# Minibinder design against a DUF1830 domain-containing protein

The target was a DUF1830 domain-containing protein from Microcoleaceae.

Target sequence: MNSLVTDSCCQVFCGYANTTSAVQIIRIVNIPNWYFEKVIFPGQRLLFEANLDAELDVYTSRFGQPVLVKQIPVVYLQVEQGSDSISGTSTKVMSN

Starting binder sequence: SSHYEQVSKEKILELIRRDPEARKIFLELRKAASEGDIREAVRLMKKLKKLLRELAEEESGGRKVRISLAVYIDASGSEGYSQDLTISVVQ

Structure prediction before any mutation:
């Protein structure tokens, strides 16, 4: 009973916007058996479904290497029906 | 627990090409996305997801499948970027 209901309740519509001038790659890697990777060009937005427990990892390239620049729990990216906006949030991450 | 069978991206695209209703919704979704109409895009994604799941389950002998859609929305006034429906599948 509860596990099936939990699985049904855990998918939400999300949005992400690349508000920078650099190409980004976004990935979700914390959900078992679910592969998600998209390239987001400057000014592009993406609508997508994700598990509520998902974290969106945002990468950009520095010196030829991908650098993680944000990690955003998708609960902060939810897009409700009737919304005309998609936004991103900033999360400071380290780089090597 | 999640006992979903993965549906390949190629299979989803084939379903869209073969099914007139799925094709119609797909084209409407591309139009909404190109216009930046988030509300309409979400509505159409839900509609398309439901239809594709039904079609895929019929072809899988009734086995449950999960379909997860992603759509690019061109928002910054740059009309030079391609907008394509991106389909993600769950294993």
């Amino acid at each position: 009973m509860n596990s099936l209901v939990t699985d049904s309740c855990c998918q939400v519509f999300c949005g992400y916007a690349n508000t920078t001038s650099a190409v980004q790659i976004i990935r979700i890697v914390n959900i078992p058996n679910w592969y998600f990777e998209k390239v987001i060009f400057p000014g592009q937005r993406l609508l997508f479904e994700a598990n509520l427990d998902a974290e969106l990892d945002v990468y950009t390239s520095r010196f030829g290497q991908p650098v993680l620049v944000k990690q955003i729990p998708v609960v902060y990216l939810q897009v409700e029906q009737g919304s005309d906006s998609i936004s991103g949030t900033s999360t400071k991450v380290m780089s090597n | 627990s999640s006992h979903y069978e993965q549906v390949s991206k190629e299979k989803i695209l084939e379903l869209i090409r073969r099914d007139p209703e799925a094709r119609k919704i797909f084209l409407e979704l591309r139009k909404a996305a190109s216009e930046g109409d988030i509300r309409e895009a979400v509505r159409l994604m839900k509609k398309l997801k439901k239809l594709l799941r039904e079609l895929a389950e019929e072809e899988s002998g009734g086995r449950k499948v999960r379909i997860s859609l992603a759509v690019y929305i061109d928002a910054s006034g740059s009309e030079g970027y391609s907008q394509d429906l991106t389909i993600s599948v769950v294993q």

All structures and outcomes were computed rather than measured, with each effect judged by comparing predicted interfaces.

Round 1. R39K+R66L changed binder Arg39, which hydrogen-bonded to the backbone of target Gly82, and Arg66, which grazed target Gln11. The modelled interface was essentially unchanged, so the starting design remained the current lead. Lys39 still touched Gly82 without the hydrogen bond, while Leu66 rested against Gln11. Neither arginine appeared essential.

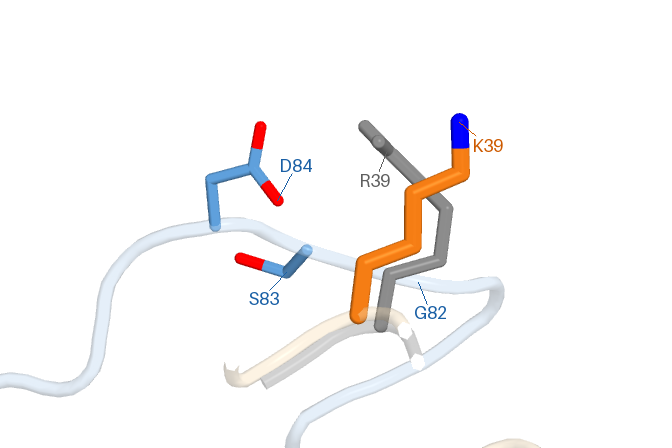
R39K is shown near target Gly82, Ser83 and Asp84, with the old side chain gray, the new one orange and target residues blue. Each close-up shows one of several predicted models, with close polar atoms joined by dashes; the text follows the consensus of the predictions, so the two can differ.

Round 2. Y81F removed the hydroxyl from a binder loop tyrosine that lay against target Phe41. The change was computed to be neutral and was not kept. Phe81 had no lasting contact with the target, which suggested that this aromatic pairing contributed little.

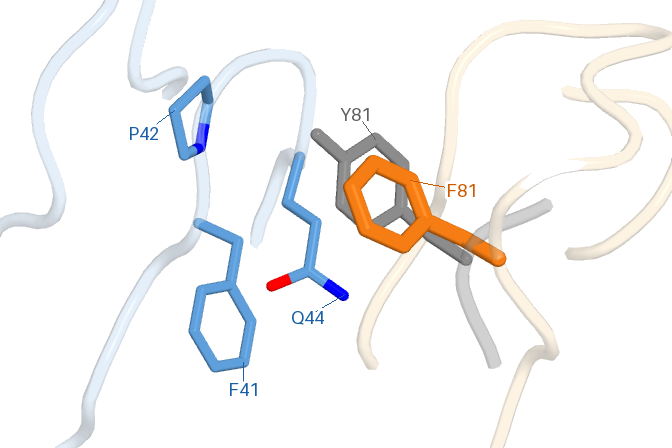
Y81F is shown with target Phe41, Pro42 and Gln44.

Round 3. K46R+Y72L altered Lys46 in binder helix 3, which touched target Phe13, and Tyr72 in strand 1, which contacted target Ile40, Gln44 and Leu46 and hydrogen-bonded to the Val39 backbone. The variant drew level with the current lead in silico and was set aside. Leu72 retained only Gln44 and Leu46, while Arg46 added a hydrogen bond to target Gln81 that may have offset the loss.

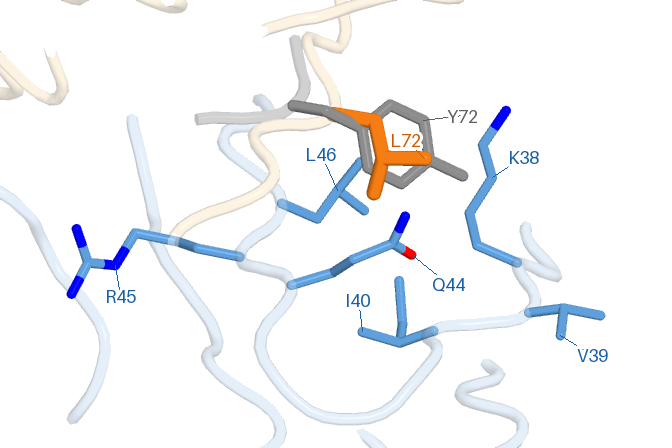
Y72L is shown with target Val39, Ile40, Gln44 and Leu46.

Round 4. A70D+I73A fell in binder strand 1, where Ala70 sat against target Phe48 and Ile73 against target Arg45 and Leu47. The modelled interface deteriorated. In a shifted pose, Asp70 formed a salt bridge with target Lys38 but left Phe48, and Ala73 kept only its backbone hydrogen bond to Arg45. The new charge pair probably could not replace the lost nonpolar packing.

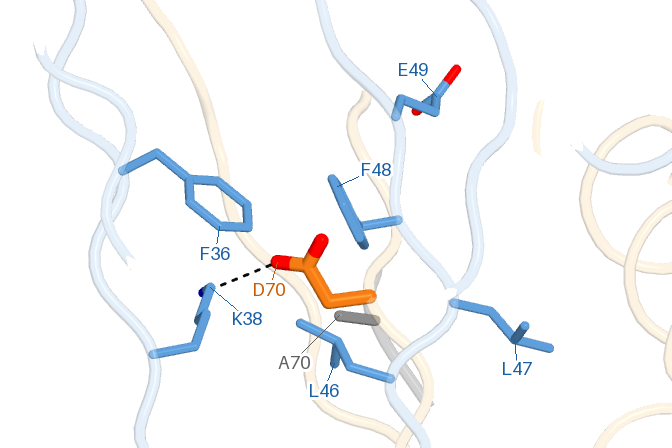
A70D is shown with target Lys38, Leu46 and Phe48.

Round 5. K46A+S76K shortened binder Lys46, next to target Phe13, and put a charge on loop position 76, which had no regular partner. The computed result was about the same, and neither change was retained. Ala46 still reached Phe13 and also touched target Gln81, so a long, positive side chain seemed unnecessary there.

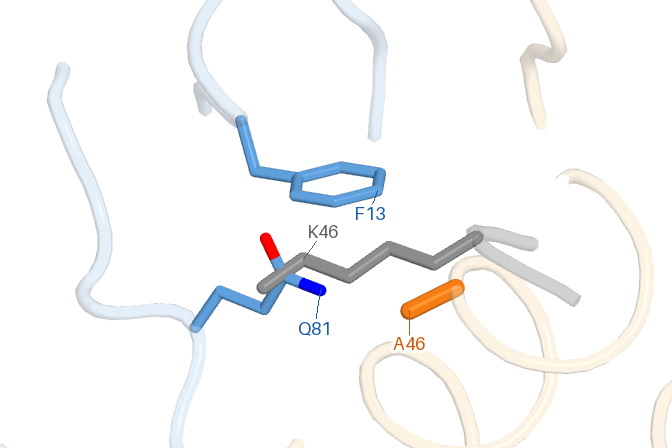
K46A is shown with target Phe13 and Gln81.

Round 6. A41Y enlarged an alanine in binder helix 3 that only brushed target Leu47. This single change was computed to be strongly unfavorable. The binder could no longer be placed reliably on the target. The ring probably lacked room, either against the target or within the binder's own fold.

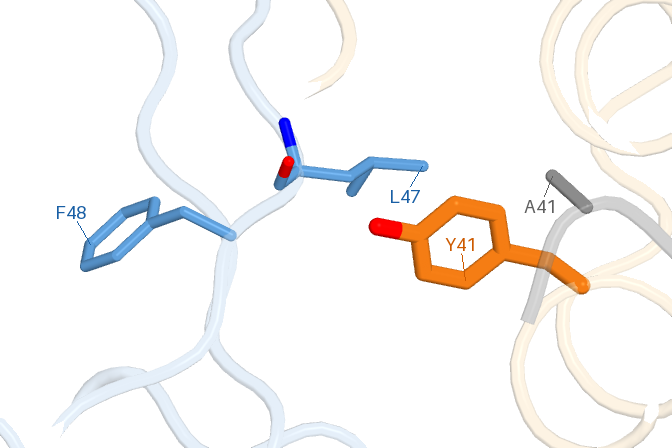
A41Y is shown with target Leu47 and Phe48.

Round 7. I38V+R66M+I67V+L69F involved Ile38 in binder helix 3, which contacted target Leu47, Asp84 and Ile86. Binder Arg66 and Ile67 lightly touched target Gln11 and Glu49 respectively, and Leu69 in strand 1 shared a backbone hydrogen bond with Glu49. The variant outperformed the current lead in silico and replaced it. The pose shifted, setting Val38 against target Arg45, Leu47 and Val79 and Met66 against target Val5, while Phe69 lost the backbone bond. The smaller valine may have helped the helix settle, although no change was tested alone.

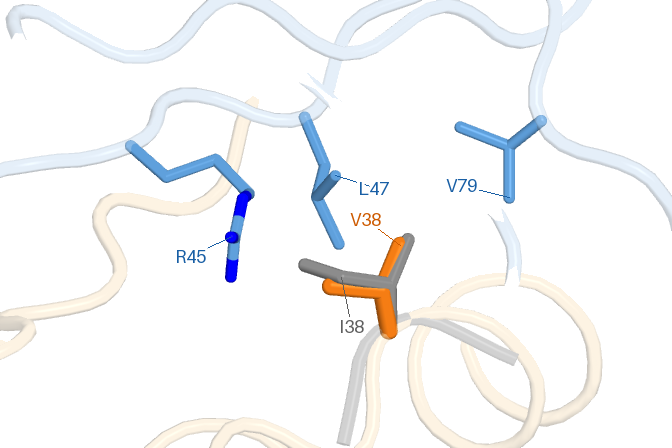
I38V is shown with target Arg45, Leu47 and Val79, with the old binder laid onto the new pose.

Round 8. Y4F+K49Y+V67I+A70S replaced binder Lys49, which formed a salt bridge with target Glu49, and Ala70, which lay on target Leu46 and Phe48. Binder Tyr4 and Val67 made only glancing contacts. The modelled interface deteriorated sharply. Tyr49 touched target Phe13 and Glu49 but could not pair charges, Ser70 lost Phe48, and binder Ser88 and Val90 parted from target Lys38 and Trp34. Both the missing salt bridge and a hydroxyl on a hydrophobic patch were plausible causes.

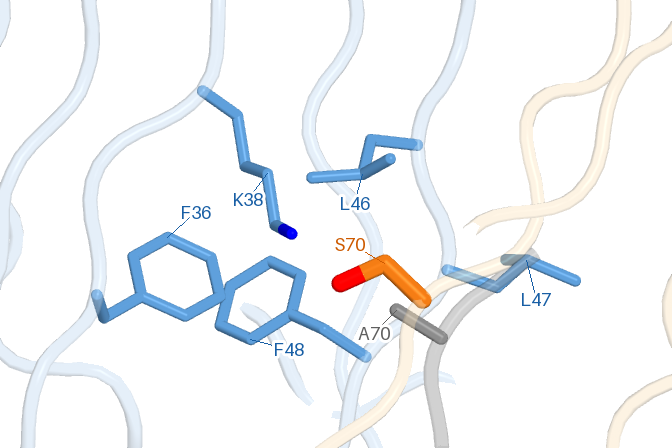
A70S is shown with target Leu46, Leu47 and Phe48.

Round 9. V38Q+R53V+I73W+A75Q changed binder Val38 and Ile73, which both contacted target Leu47, along with Ala75, which lay against target Gly43, and Arg53, which had no consistent contact. The combination underperformed in silico. Gln38 retained only target Val79, Trp73 spread across target Arg45, Leu46 and Leu47, and Gln75 hydrogen-bonded to Arg45. The larger side chains may have displaced the binder, since its Tyr72 lost the hydrogen bond to target Val39.

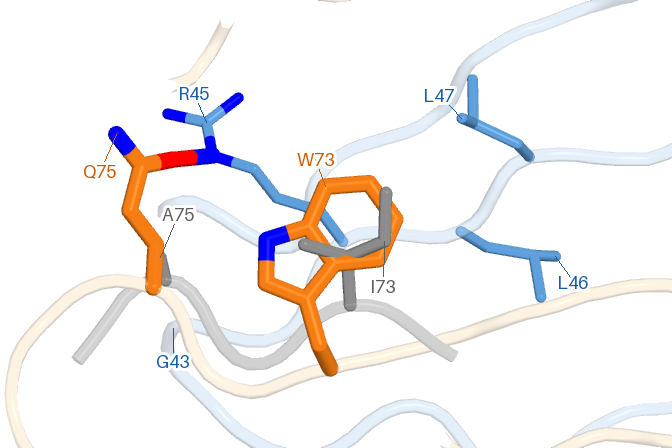
I73W+A75Q is shown with target Gly43, Arg45, Leu46 and Leu47.

Round 10. V38D+S76N put an acid in place of binder Val38, which touched target Arg45, Leu47 and Val79, and changed Ser76, which skimmed target Gly43. The pair was computed to be favorable and was carried forward. Asp38 formed a salt bridge with Arg45 while staying on Leu47, and in the adjusted pose the backbone of binder Ala33 also hydrogen-bonded to Arg45. Asn76 had no stable contact, so charge pairing, unavailable to isoleucine, valine or glutamine, was the likelier explanation.

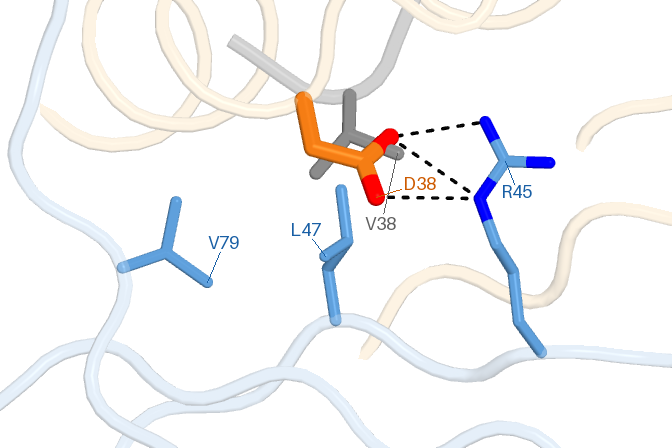
V38D is shown with target Arg45, Leu47 and Val79.

Round 11. Q6P replaced a glutamine in the binder's N-terminal loop that made no persistent contact with the target. The modelled interface improved, and this variant became the current lead. Pro6 did not engage the target either, so contacts did not explain the gain. Proline restricts the backbone and might have steadied the loop.

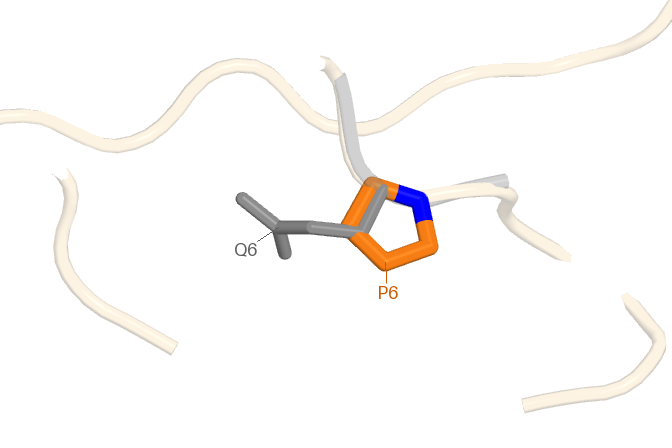
Q6P is shown with the old binder laid onto the new pose and no target residue close enough to draw.

Round 12. H3S+R39H+D74Q+S88Y changed binder Asp74 and Ser88, which hydrogen-bonded to target Gln44 and Lys38 respectively. Binder Arg39 now only grazed target Val79 and Ser85, and His3 had no partner. Together the changes were computed to be unfavorable. Gln74 kept its bond and His39 gained a backbone bond to target Gly82, but Tyr88 lost Lys38. Binder Val89 also lost Lys38, and Val90 left target Trp34 and Phe36, suggesting that the end of strand 2 could not accommodate the tyrosine.

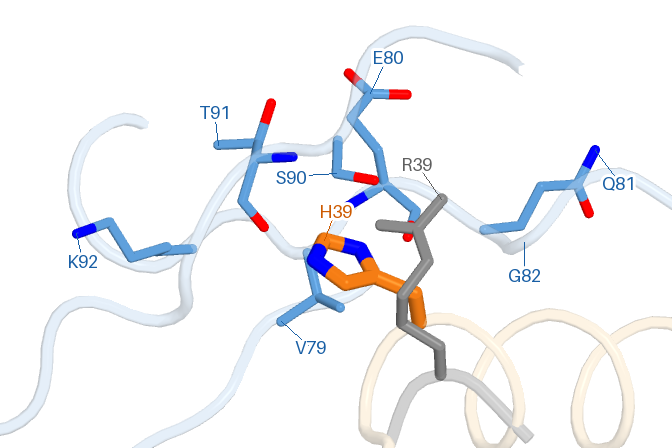
R39H is shown with target Val79, Glu80, Gln81 and Gly82.

Round 13. Y4E+A33R+V71R+A75E introduced charges at binder Val71 and Ala75, which paired through the backbone with target Leu47 and Gly43, at Ala33, whose backbone bonded to target Arg45, and at the unengaged Tyr4. The variant underperformed by a wide margin in silico. The binder took a different pose, in which Arg33 touched Leu47, the backbone pairings at 71 and 75 were gone, and Arg71 lay near the like charge of target Lys38. Disruption of the strand pairing was the likely cost.

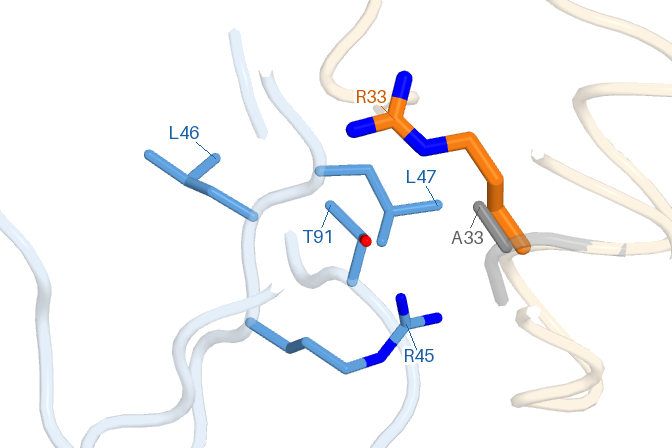
A33R is shown with target Arg45, Leu46 and Leu47, with the old binder laid onto the new pose.

Round 14. A70N+S88A made binder position 70 polar where it met target Leu46 and Phe48, and removed the Ser88 hydroxyl that bonded to target Lys38. A large deterioration of the modelled interface followed. Asn70 kept only Phe48, Ala88 lost contact, and binder Tyr72, Val89 and Val90 each gave up an interaction. An amide on a nonpolar surface, a loosened strand 2, or both could have been responsible.

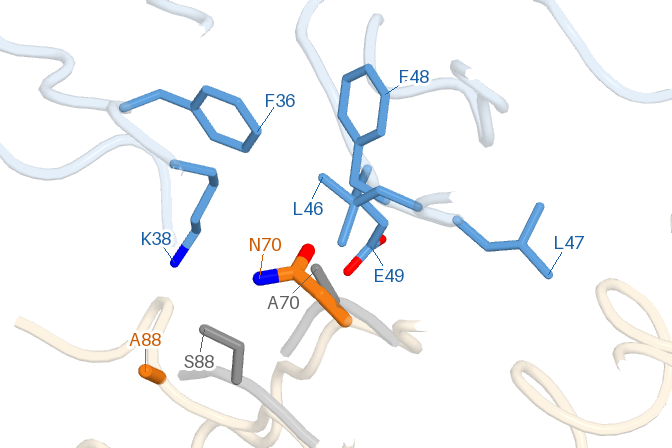
A70N+S88A is shown with target Lys38, Leu46 and Phe48.

Round 15. R39F+A70M placed large hydrophobic residues at binder Arg39, loosely adjacent to target Val79 and Ser85, and at Ala70, over target Leu46 and Phe48. The pair underperformed the current lead in silico. Phe39 settled on target Val79 and Glu80, and Met70 extended to target Phe36 and Lys38. However, binder Tyr72, Ser88 and Val89 lost their hydrogen bonds to the target, so methionine may have gained its packing by crowding its neighbors.

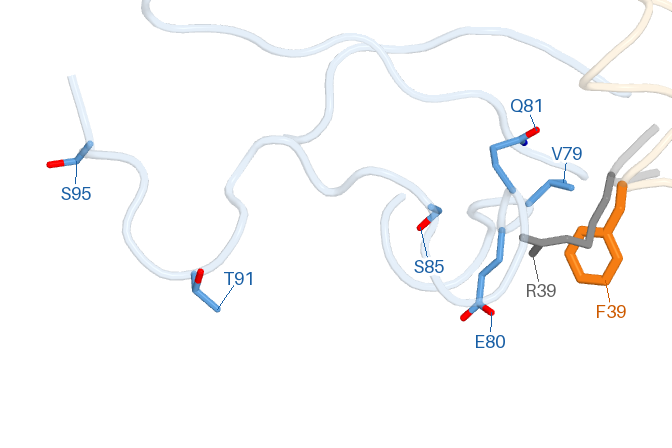
R39F is shown with target Val79, Glu80 and Ser85.

Round 16. E5K reversed a charge in the binder's N-terminal loop, at a position with no sustained target contact. The modelled interface held steady, and the change was not adopted. Lys5 also stayed clear of the target, consistent with charge mattering little there.

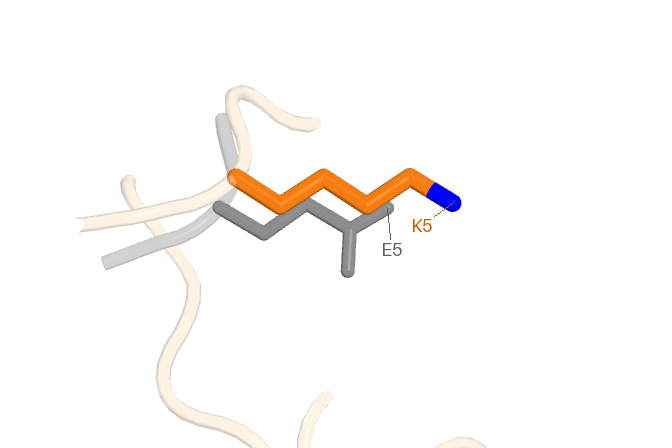
E5K is shown with no target residue near enough to draw.

Round 17. A41K+K46I+I73V+Q91Y changed binder Ala41, near target Leu47, and Lys46, which touched target Phe13 and formed a salt bridge with Glu80. It also changed Ile73, on target Arg45 and Leu47, and the terminal Gln91, which brushed the target loop around Trp34. The set was computed to be highly unfavorable. No dependable pose remained from which to read contacts. Given round 6, a long side chain at 41 was the main suspect, though it was not isolated.

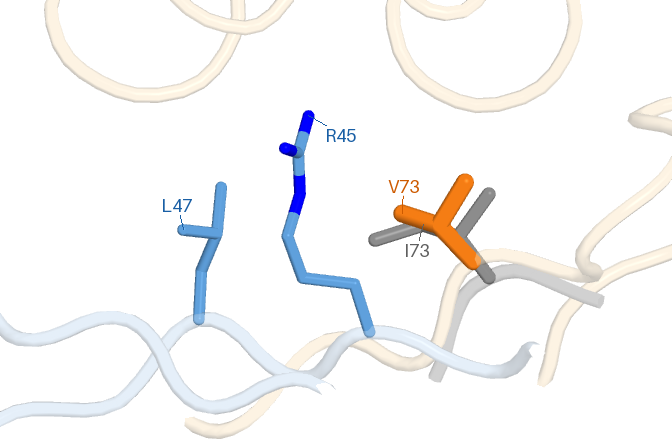
I73V is shown with target Arg45 and Leu47.

Round 18. A33E+A41K+M45K+Q91E placed charges at binder Met45, which lay across target Phe13 and Leu47, at Ala33 beside target Arg45, and at the lightly contacting Ala41 and Gln91. The modelled interface deteriorated severely. The binder's placement was again uncertain. Lysines at 41 and 45 would have faced a hydrophobic surface, where burying their charges was probably costly.

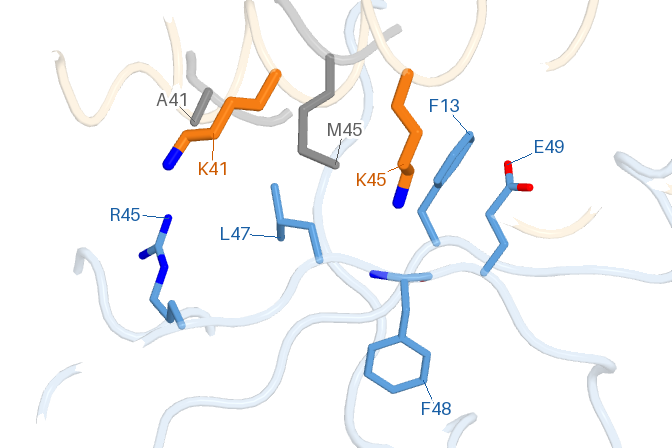
M45K+A41K is shown with target Phe13, Leu47 and Phe48.

Round 19. K46R+Y72V+S82T+V90A shrank binder Tyr72, which spanned target Lys38, Val39, Ile40, Gln44 and Leu46, and Val90, which rested on target Trp34 and Phe36. It also changed Lys46, paired with target Glu80, and the unengaged Ser82. The variant underperformed in silico. Val72 retained only Gln44 and Leu46, Ala90 scarcely reached Trp34, and Arg46 traded the salt bridge for a hydrogen bond to target Gln81. Similar changes at 46 and 72 had been neutral in round 3, which hinted at a role for Val90, although that round used an earlier lead.

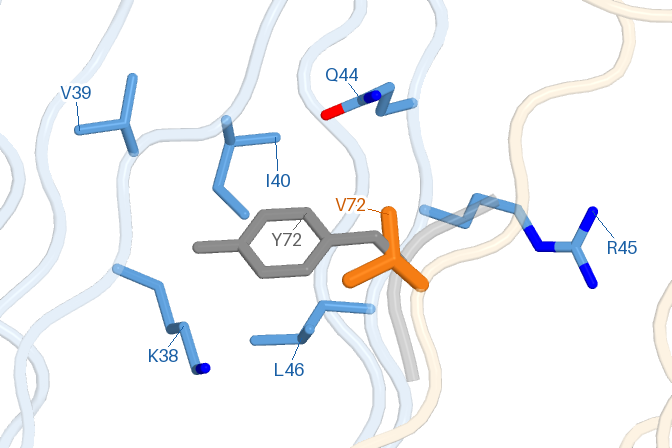
Y72V is shown with target Lys38, Val39, Ile40, Gln44 and Leu46.

The best design was the lead from round 11, carrying Q6P+I38D+R66M+I67V+L69F+S76N from rounds 7, 10 and 11. It far outperformed the starting design in silico, and its interface was predicted with confidence.

Final binder sequence: SSHYEPVSKEKILELIRRDPEARKIFLELRKAASEGDDREAVRLMKKLKKLLRELAEEESGGRKVMVSFAVYIDANGSEGYSQDLTISVVQ

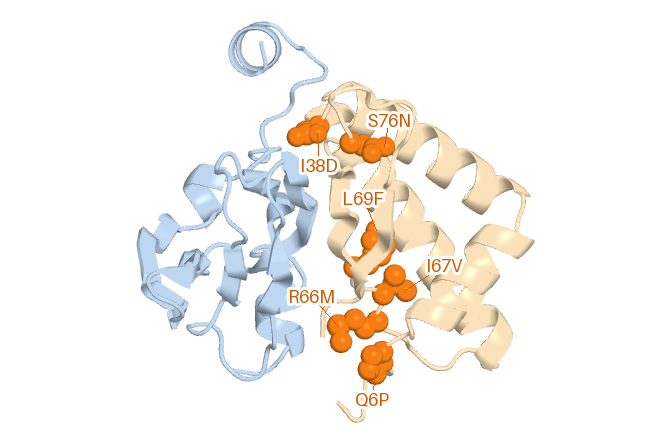
The whole final complex is shown with the target pale blue, the binder pale orange and the side chains that differ from the start as orange spheres.

The predictions favored a binder that paired with the target strand running from Gly43 to Glu49, using backbone hydrogen bonds from binder Val71, Ile73 and Ala75. The best designs kept branched hydrophobic residues at 71 and 73 and alanine at 70, facing target Leu46 and Phe48. Every replacement at these positions fared worse, though always alongside other changes. Binder Tyr72 added broad packing, while Ser88 and the Val89 backbone held target Lys38, and binder Val90 covered target Trp34 and Phe36. Loss of these strand 2 contacts repeatedly accompanied poorer results.

On helix 3, the predictions favored a small Ala41 and nonpolar Val42 and Met45 over target Phe13, Leu47 and Val79. Complementary charges bordered that patch, with binder Asp38 opposite target Arg45 and binder Lys49 opposite target Glu49. Binder positions 5, 46 and 81 tolerated some variation, and Pro6 helped without a direct contact. The predictions argued against bulk at 41, charges on the hydrophobic face at 41, 45 or 71, polar or large residues at 70, and extra packing gained at the expense of the strands' hydrogen bonds.